User: The target is hemerythrin from Magelona berkeleyi, possibly a single domain of it: MPSYKCPEPYVWDCSFRTFYQQIDEDHKGLFLATFTVAAFPFSKSALKNLNAVMIQHFVNEENIMKRAEYVGFPEHKKIHDEFLAKLAGFSCPVGQGDIDFAKQWLVDHVKNIDFKYKRQL

The starting binder is a nanobody: QVQLVESGGALVQPGGSLRLSCAASGFTGKPAVARWYRQAPGKEREWVAGMILVFGIKSYEDSVKGRFTISRDDARNTVYLQMNSLKPEDTAVYYCNVNDAESYWGQGTQVTVSS

In silico complex, binder last:
């Protein structure tokens, strides 16, 4: 699957739009939380917040997929669970490798994986 | 040419307050992030506070949370660190760091908290 360019500064833009209002608003918050950890890798509160908003977004998104009976839901949830496991291993100061991974993962997840459910939810 | 100038450092008694300024000039675009660091004698430089400038999102190191406040004045291209309830362990040279495409640092301003 293709790798997409991370925005600089790391902020959601219209190229990430799924056209589902709740999902798009959640994604804006994920970009901001990821950017905040990248900007302040020593901040324990920034890392806690990123974990919290990611968990909540995945719950929200998975519920939307389940309600729509989206056929890709089991595979999509597996991807979410794997990322949460990786994210739970981050500790302050967050290393540059972990920061780069999280930034690239979110961009690629939205455009490669989330975009698959367009017009199906 | 990008310049960052810290000011406002002084000698102050415990419990006192200071406001540090970081004046920025020479940027071709808007900086995205501002940070304050400090370095005490014989110690490594440590992060103190930061702000995501476009969104005003602030973050603080645990030992200064509730005592220090980062802020900005966009019209003056200046970032501030309001330091209240100062303690001897806050004694350090304070540096600002502003990041848009490259990391930029000022020369530092000395804060001394002593009776």
């Amino acid at each position: 699957m293709p790798s997409y360019k991370c925005p600089e500064p790391y902020v959601w833009d219209c190229s990430f739009r799924t056209f589902y209002q709740q999902i798009d608003e959640d994604h804006k918050g994920l970009f901001l939380a990821t950017f905040t950890v990248a900007a302040f890798p020593f901040s324990k509160s920034a890392l806690k917040n990123l974990n919290a908003v990611m968990i909540q977004h995945f719950v929200n998104e998975e519920n939307i997929m389940k309600r729509a009976e989206y056929v890709g839901f089991p595979e999509h949830k597996k991807i979410h669970d794997e990322f949460l496991a990786k994210l739970a291993g981050f500790s302050c100061p967050v290393g540059q490798g972990d920061i780069d991974f999280a930034k690239q993962w979110l961009v690629d997840h939205v455009k490669n994986i989330d975009f698959k459910y367009k017009r199906q939810l | 040419q990008v310049q960052l100038v810290e000011s406002g450092g002084a000698l102050v008694q415990p419990g006192g307050s200071l406001r540090l300024s970081c004046a920025a000039s020479g940027f071709t675009g808007k900086p995205a992030v501002a940070r304050w660091y400090r370095q005490a004698p014989g110690k490594e430089r440590e992060w103190v506070a930061g702000m995501i400038l476009v969104f005003g999102i602030k973050s603080y190191e645990d030992s200064v949370k509730g005592r220090f406040t980062i802020s900005r004045d966009d019209a003056r291209n200046t970032v501030y660190l309001q330091m209240n309830s100062l303690k001897p362990e806050d004694t350090a040279v304070y540096y600002c760091n502003v990041n848009d495409a490259e990391s930029y640092w000022g020369q530092g301003t000395q804060v001394t908290v002593s009776s």

What is the site like?

Advisor: It is largely hydrophobic. The target presents Leu32, Phe35, Thr36, Ala39, Lys44 and Ser45 on helices, and Pro9, Val11, Phe40, Phe42 and Ser43 on loops. The nanobody, numbered sequentially along its chain, meets it through CDR1, CDR2 and framework Trp47. All structures and outcomes here are computed, with no experimental confirmation.

User: The starting design is the first baseline. What does V33T/I57P/S59P do to it?

Advisor: Binder Val33 in CDR1 rests on target Phe35, Ala39 and Phe40. In CDR2, Ile57 touches target Leu32, while Ser59 touches target Phe40 and hydrogen-bonds to Ser43. Predicted affinity decreases sharply, and no reliable pose emerges. Prolines may distort CDR2, but the mutations cannot be judged separately.

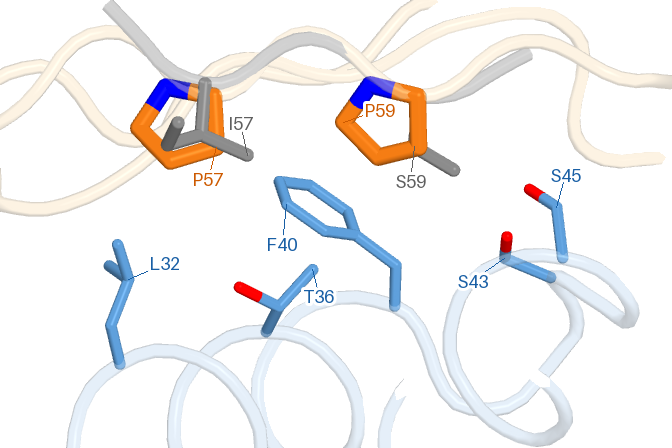
S59P and I57P near target Leu32, Phe40 and Ser43, with old side chains gray, new ones orange and target residues blue. The close-ups each come from a single predicted structure, whose polar contacts are dashed; some don't hold up in repeat predictions, and the text doesn't count them.

User: What about R35L?

Advisor: Binder Arg35 in CDR1 hydrogen-bonds to the backbone of target Ala39 and lies against Phe40. The candidate is far inferior by the score. Leucine still meets Phe40 but cannot make that bond, which probably anchors the loop. Binder Val33 also loses target Phe35.

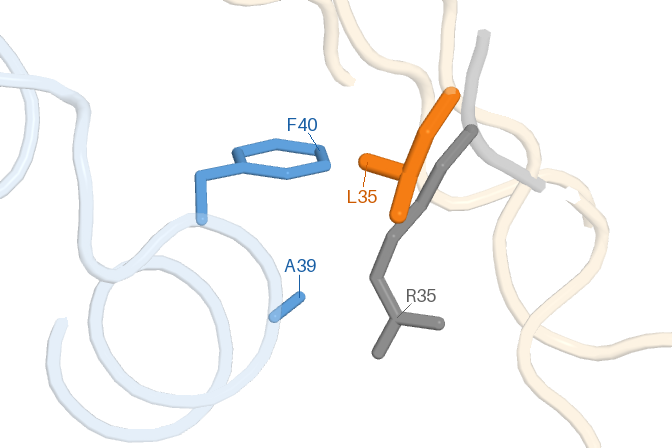
R35L beside target Ala39 and Phe40.

User: And S59I, at the binder serine that bonds to target Ser43?

Advisor: Predicted binding is essentially unchanged, so the baseline stays. Isoleucine packs against target Phe40, Ser43 and Ala46, perhaps making up for the lost hydrogen bond.

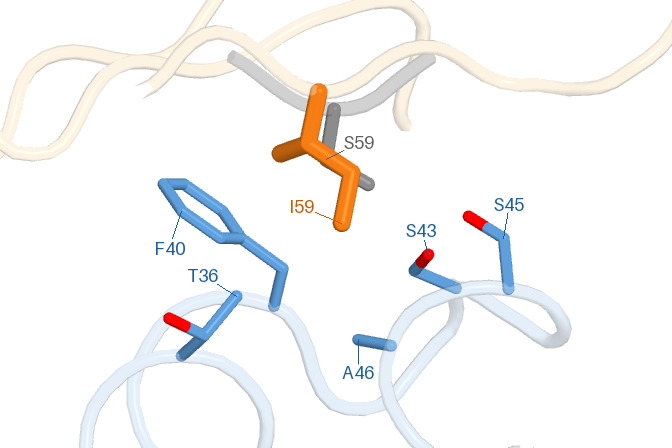
S59I with target Phe40, Ser43 and Ala46.

User: How does A32I fare?

Advisor: Binder Ala32 in CDR1 only grazes target Phe35. Predicted affinity increases, and this becomes the baseline. Isoleucine reaches both Pro9 and Phe35 on the target, apparently covering nonpolar surface that alanine is too short to bury.

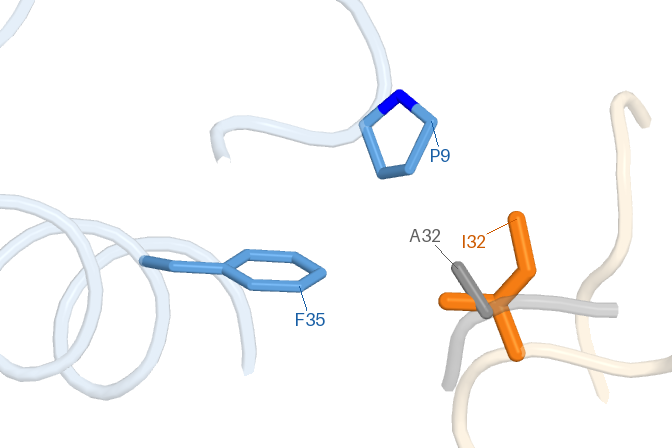
A32I next to target Pro9 and Phe35.

User: What happens with A34V?

Advisor: Binder Ala34 just brushes target Phe40. The score shows no real change, and the mutation is not kept. Valine is equally peripheral, though binder Ile52 picks up target Ala39.

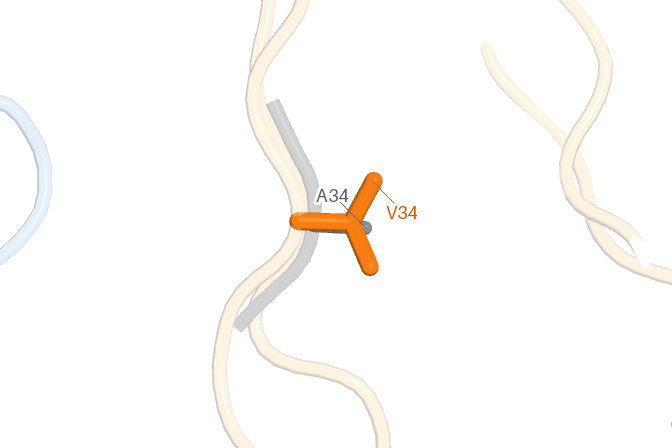
A34V, with no target residue close enough to draw.

User: What about F55H/G56N/K58I in CDR2?

Advisor: Binder Phe55 sits on target Val11 and Leu32, while Gly56 and Lys58 have no lasting contact. The result is a predicted loss. Histidine keeps the same partners, and Asn56 and Ile58 stay clear of the target. The more polar ring is a plausible cause, though not isolated here.

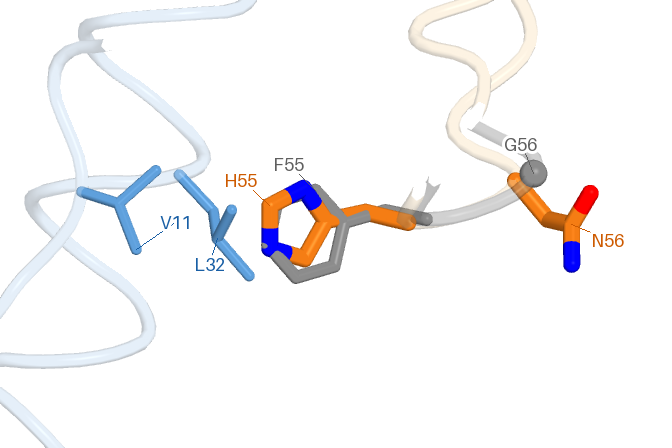
F55H and G56N near target Val11 and Leu32.

User: And V33I/R35L/I57A?

Advisor: Binder Val33 touches target Phe35, Ala39 and Phe40, Arg35 bonds to target Ala39, and Ile57 covers target Leu32. Predicted binding is greatly reduced. Ile33 retains only Ala39, the hydrogen bond disappears, and Ala57 hardly reaches the target. R35L is damaging alone, so the others' share is unclear.

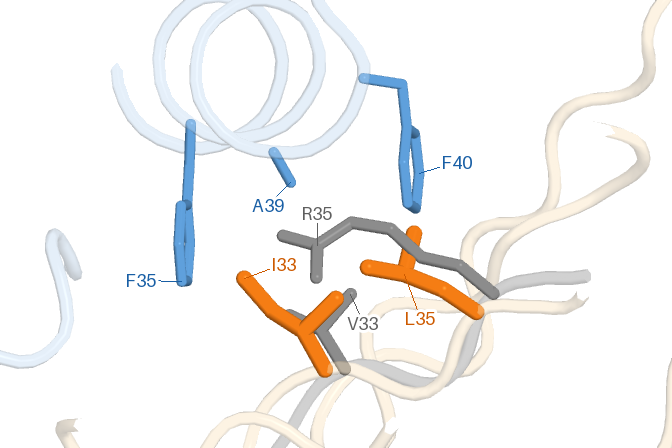
V33I and R35L with target Phe35, Ala39 and Phe40.

User: What does F55H do by itself to the contact with target Val11 and Leu32?

Advisor: Predicted affinity decreases. Histidine still touches both, so the likely cause is chemistry: these aliphatic side chains suit a nonpolar phenyl ring better than an imidazole that prefers water.

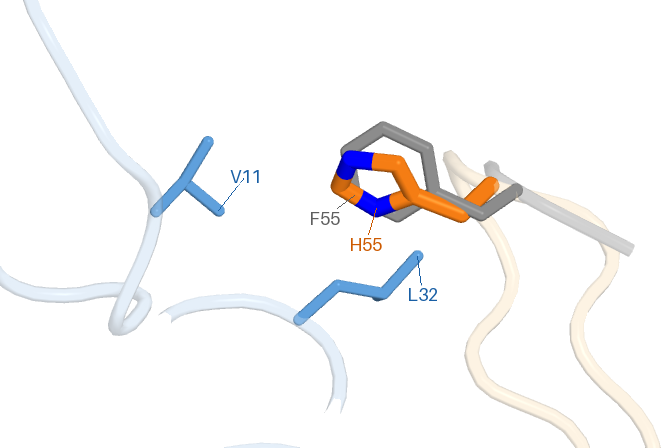
F55H against target Val11 and Leu32.

User: How about I32S/R35K/I57F?

Advisor: Binder Ile32 covers target Pro9 and Phe35, Arg35 bonds to target Ala39, and Ile57 meets target Leu32. This is a large predicted loss. Serine only skims its partners, while lysine keeps the bond and phenylalanine keeps Leu32. Thinner packing at binder position 32 may contribute, and preserving the bond is evidently not enough.

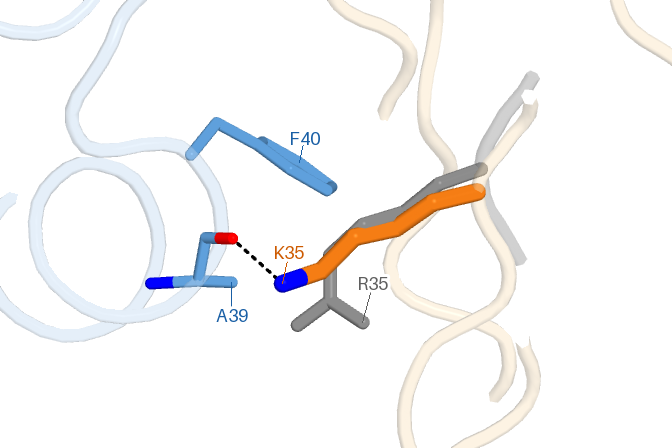
R35K beside target Ala39 and Phe40.

User: And I32V/G50M/I57L?

Advisor: Alongside the binder's Ile32 and Ile57 contacts, this alters Gly50 in CDR2, which lightly touches target Phe40. The candidate is much inferior by the score and has no dependable pose. Methionine may crowd Phe40 where glycine leaves room, but that is an inference.

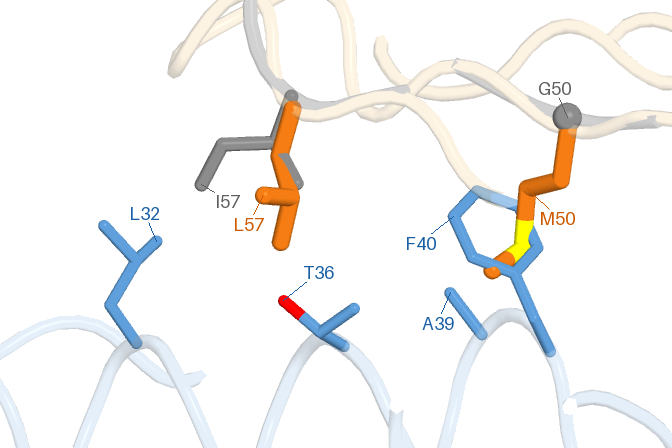
I57L and G50M laid onto the baseline pose, near target Leu32 and Phe40.

User: What comes of A34Y/M51F/I52L?

Advisor: Binder Ala34 and Met51 graze target Phe40, and Ile52 in CDR2 rests on target Phe35, Thr36 and Phe40. Predicted binding is reduced. The new aromatics remain marginal and leucine adds target Ala39, but binder Ile32 and Val33 both lose target Phe35. The added bulk may displace CDR1.

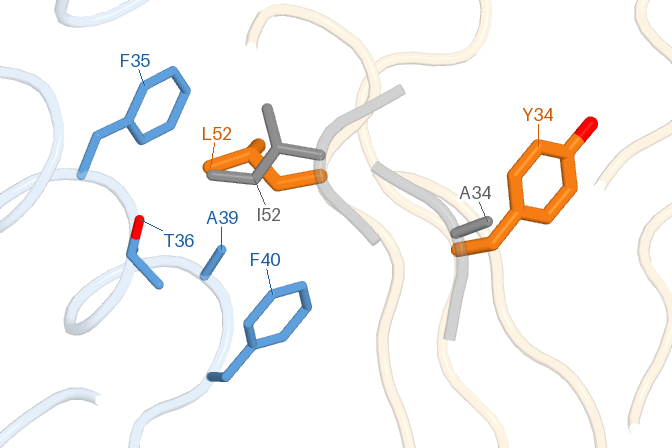
I52L and A34Y with target Phe35, Thr36, Ala39 and Phe40.

User: What about L53V/V54R/I57V?

Advisor: Binder Leu53 and Val54 make no consistent contact, and Ile57 touches target Leu32. The candidate is superior by the score and becomes the baseline. Val53 stays off the target, Arg54 brushes target Val11, and Val57 keeps Leu32. These small differences do not explain the result.

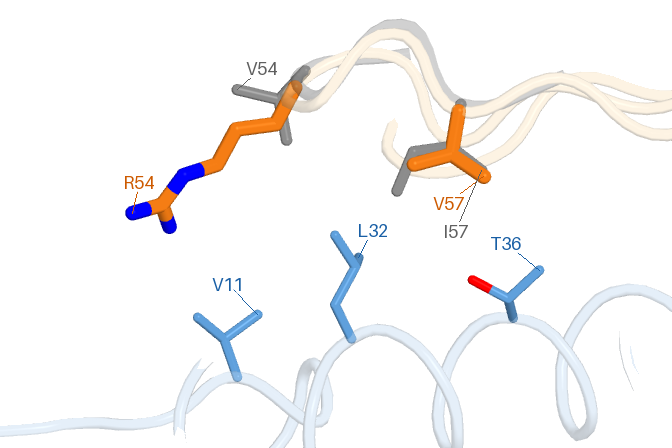
I57V and V54R near target Val11, Leu32 and Thr36.

User: And I32T/F55N/V57M?

Advisor: In this baseline, binder Ile32 touches target Phe35, Phe55 covers target Val11 and Leu32, and Val57 also meets Leu32. Predicted affinity decreases steeply, with no trustworthy pose. Threonine and asparagine probably match these nonpolar patches poorly.

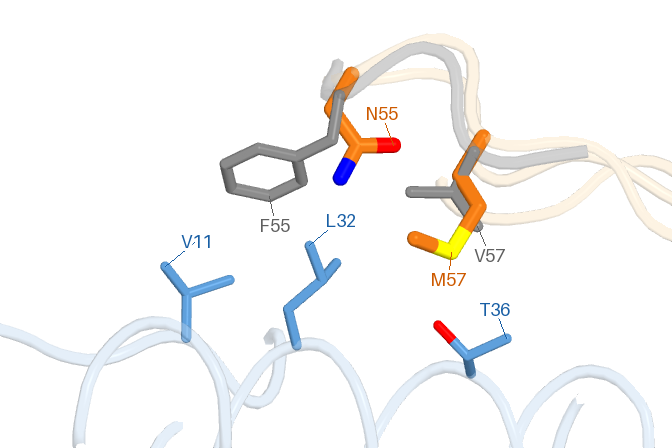
V57M and F55N near target Val11, Leu32 and Thr36.

User: How does F55H fare on this baseline, where binder Phe55 still covers target Val11 and Leu32?

Advisor: It is again a predicted loss. Histidine holds the same contacts, reinforcing the inference that polarity is the problem.

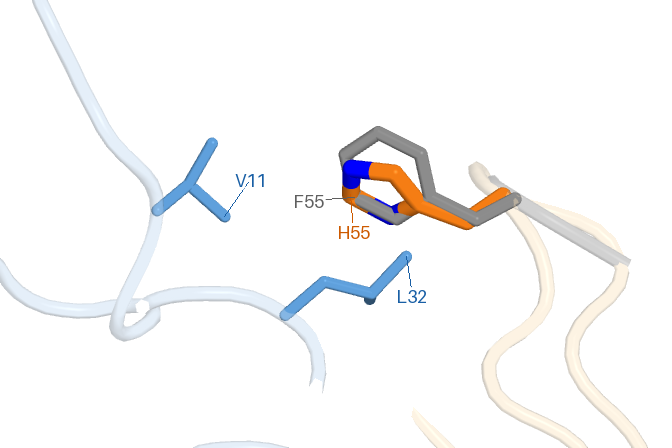
F55H beside target Val11 and Leu32.

User: What about E102D in CDR3?

Advisor: Binder Glu102 has no stable contact with the target. Predicted binding is about the same, and the baseline stands. Aspartate keeps the charge and makes no stable contact either.

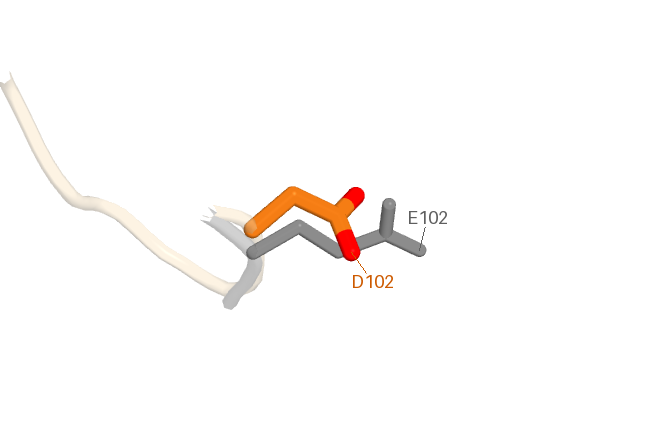
E102D, with no target residue near enough to show.

User: And A34V/S59A/N99D?

Advisor: Binder Ala34 grazes target Phe40, Ser59 touches Phe40 and bonds to target Ser43, and Asn99 in CDR3 has no persistent contact. Predicted binding is improved, and all three mutations carry forward. Alanine keeps Phe40 without the bond, Val34 and Asp99 add no contacts, and binder Val57 gains target Thr36. CDR2 may settle more snugly, but no single mutation can take the credit.

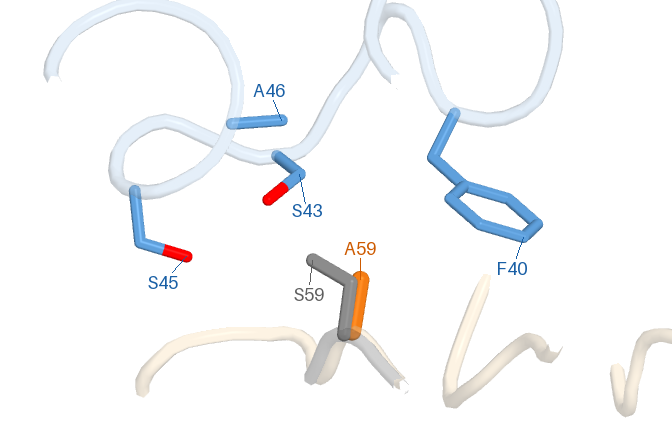
S59A with target Phe40, Ser43, Ser45 and Ala46.

User: What does G50N/I52T/F55L do?

Advisor: Binder Gly50 borders target Phe40, Ile52 rests on target Phe35, Thr36 and Phe40, and Phe55 covers target Val11 and Leu32. A large predicted loss follows, and the pose is uncertain. Polar groups near the target's phenylalanines, plus a smaller residue at binder position 55, plausibly disrupt packing.

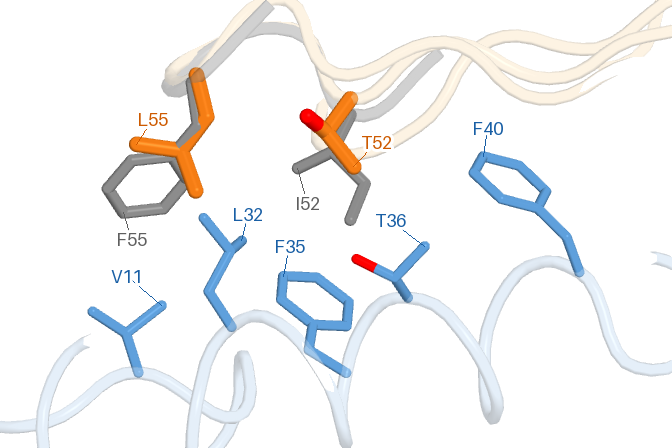
I52T and F55L laid onto the baseline pose, near target Val11, Leu32, Phe35 and Phe40.

User: And G50D/I52L/F55S, at those same positions and contacts?

Advisor: Predicted binding is severely reduced, again without a credible pose. Aspartate would put a charge beside target Phe40, and serine would leave target Val11 and Leu32 uncovered. Either could be responsible.

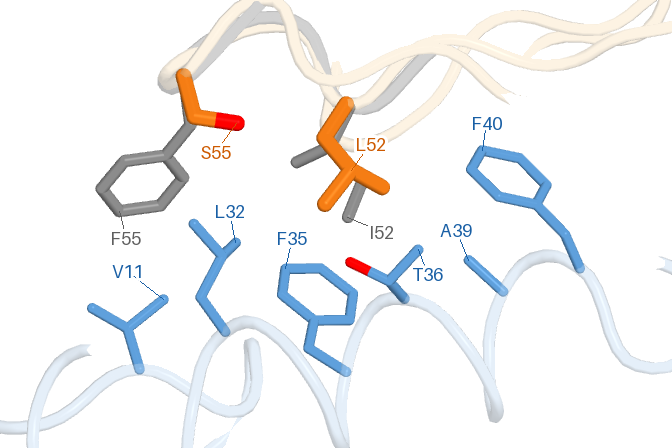
I52L and F55S laid onto the baseline pose, near target Val11, Leu32, Phe35 and Phe40.

User: What about I52Y, replacing the isoleucine on target Phe35, Thr36 and Phe40?

Advisor: Predicted affinity decreases markedly. Tyrosine touches target Leu32 and Phe35 but gives up Thr36 and Phe40. Binder Ile32 also loses target Pro9, and Val57 loses Thr36, suggesting the ring is too bulky for this spot.

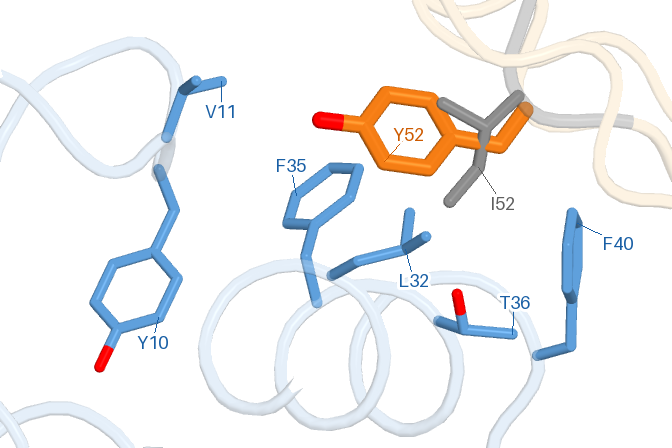
I52Y among target Leu32, Phe35, Thr36 and Phe40.

User: Which design is best overall?

Advisor: The one carrying A32I/A34V/L53V/V54R/I57V/S59A/N99D, which is far superior to the start by the score and has a confidently predicted interface: QVQLVESGGALVQPGGSLRLSCAASGFTGKPIVVRWYRQAPGKEREWVAGMIVRFGVKAYEDSVKGRFTISRDDARNTVYLQMNSLKPEDTAVYYCNVDDAESYWGQGTQVTVSS

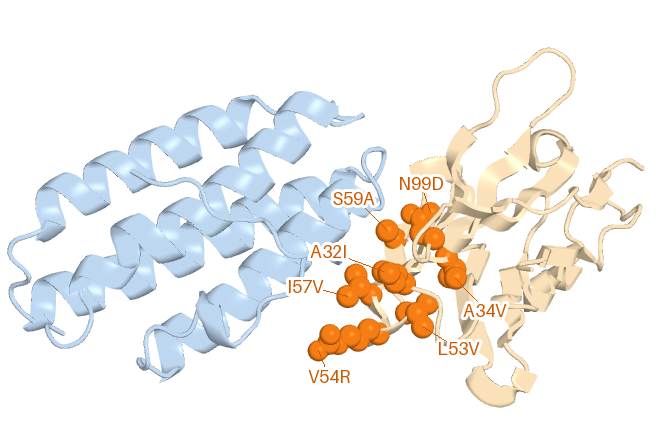
The final complex, with the target pale blue, the binder pale orange and side chains that differ from the start as orange spheres.

User: What does this target want from a binder?

Advisor: The predictions favor close-fitting nonpolar side chains: Ile32 on target Pro9 and Phe35, Val33 on target Phe35, Ala39 and Phe40, and Ile52 on target Phe35, Thr36 and Phe40. Binder Phe55 suits target Val11 and Leu32, with Val57 alongside on Leu32 and Thr36. They also favor binder Arg35 bonding to the backbone of target Ala39, whereas binder position 59 can do without its hydrogen bond.

In the framework, Trp47 lies on target Phe40, Phe42 and Ser43, and Asp62 forms a salt bridge with target Lys44, though neither is varied here.

The predictions disfavor leucine at binder position 35, tyrosine at 52 and histidine at 55. Replacing Gly50, adding prolines to CDR2 and making position 32 polar also look risky, although that evidence comes only from combined mutations.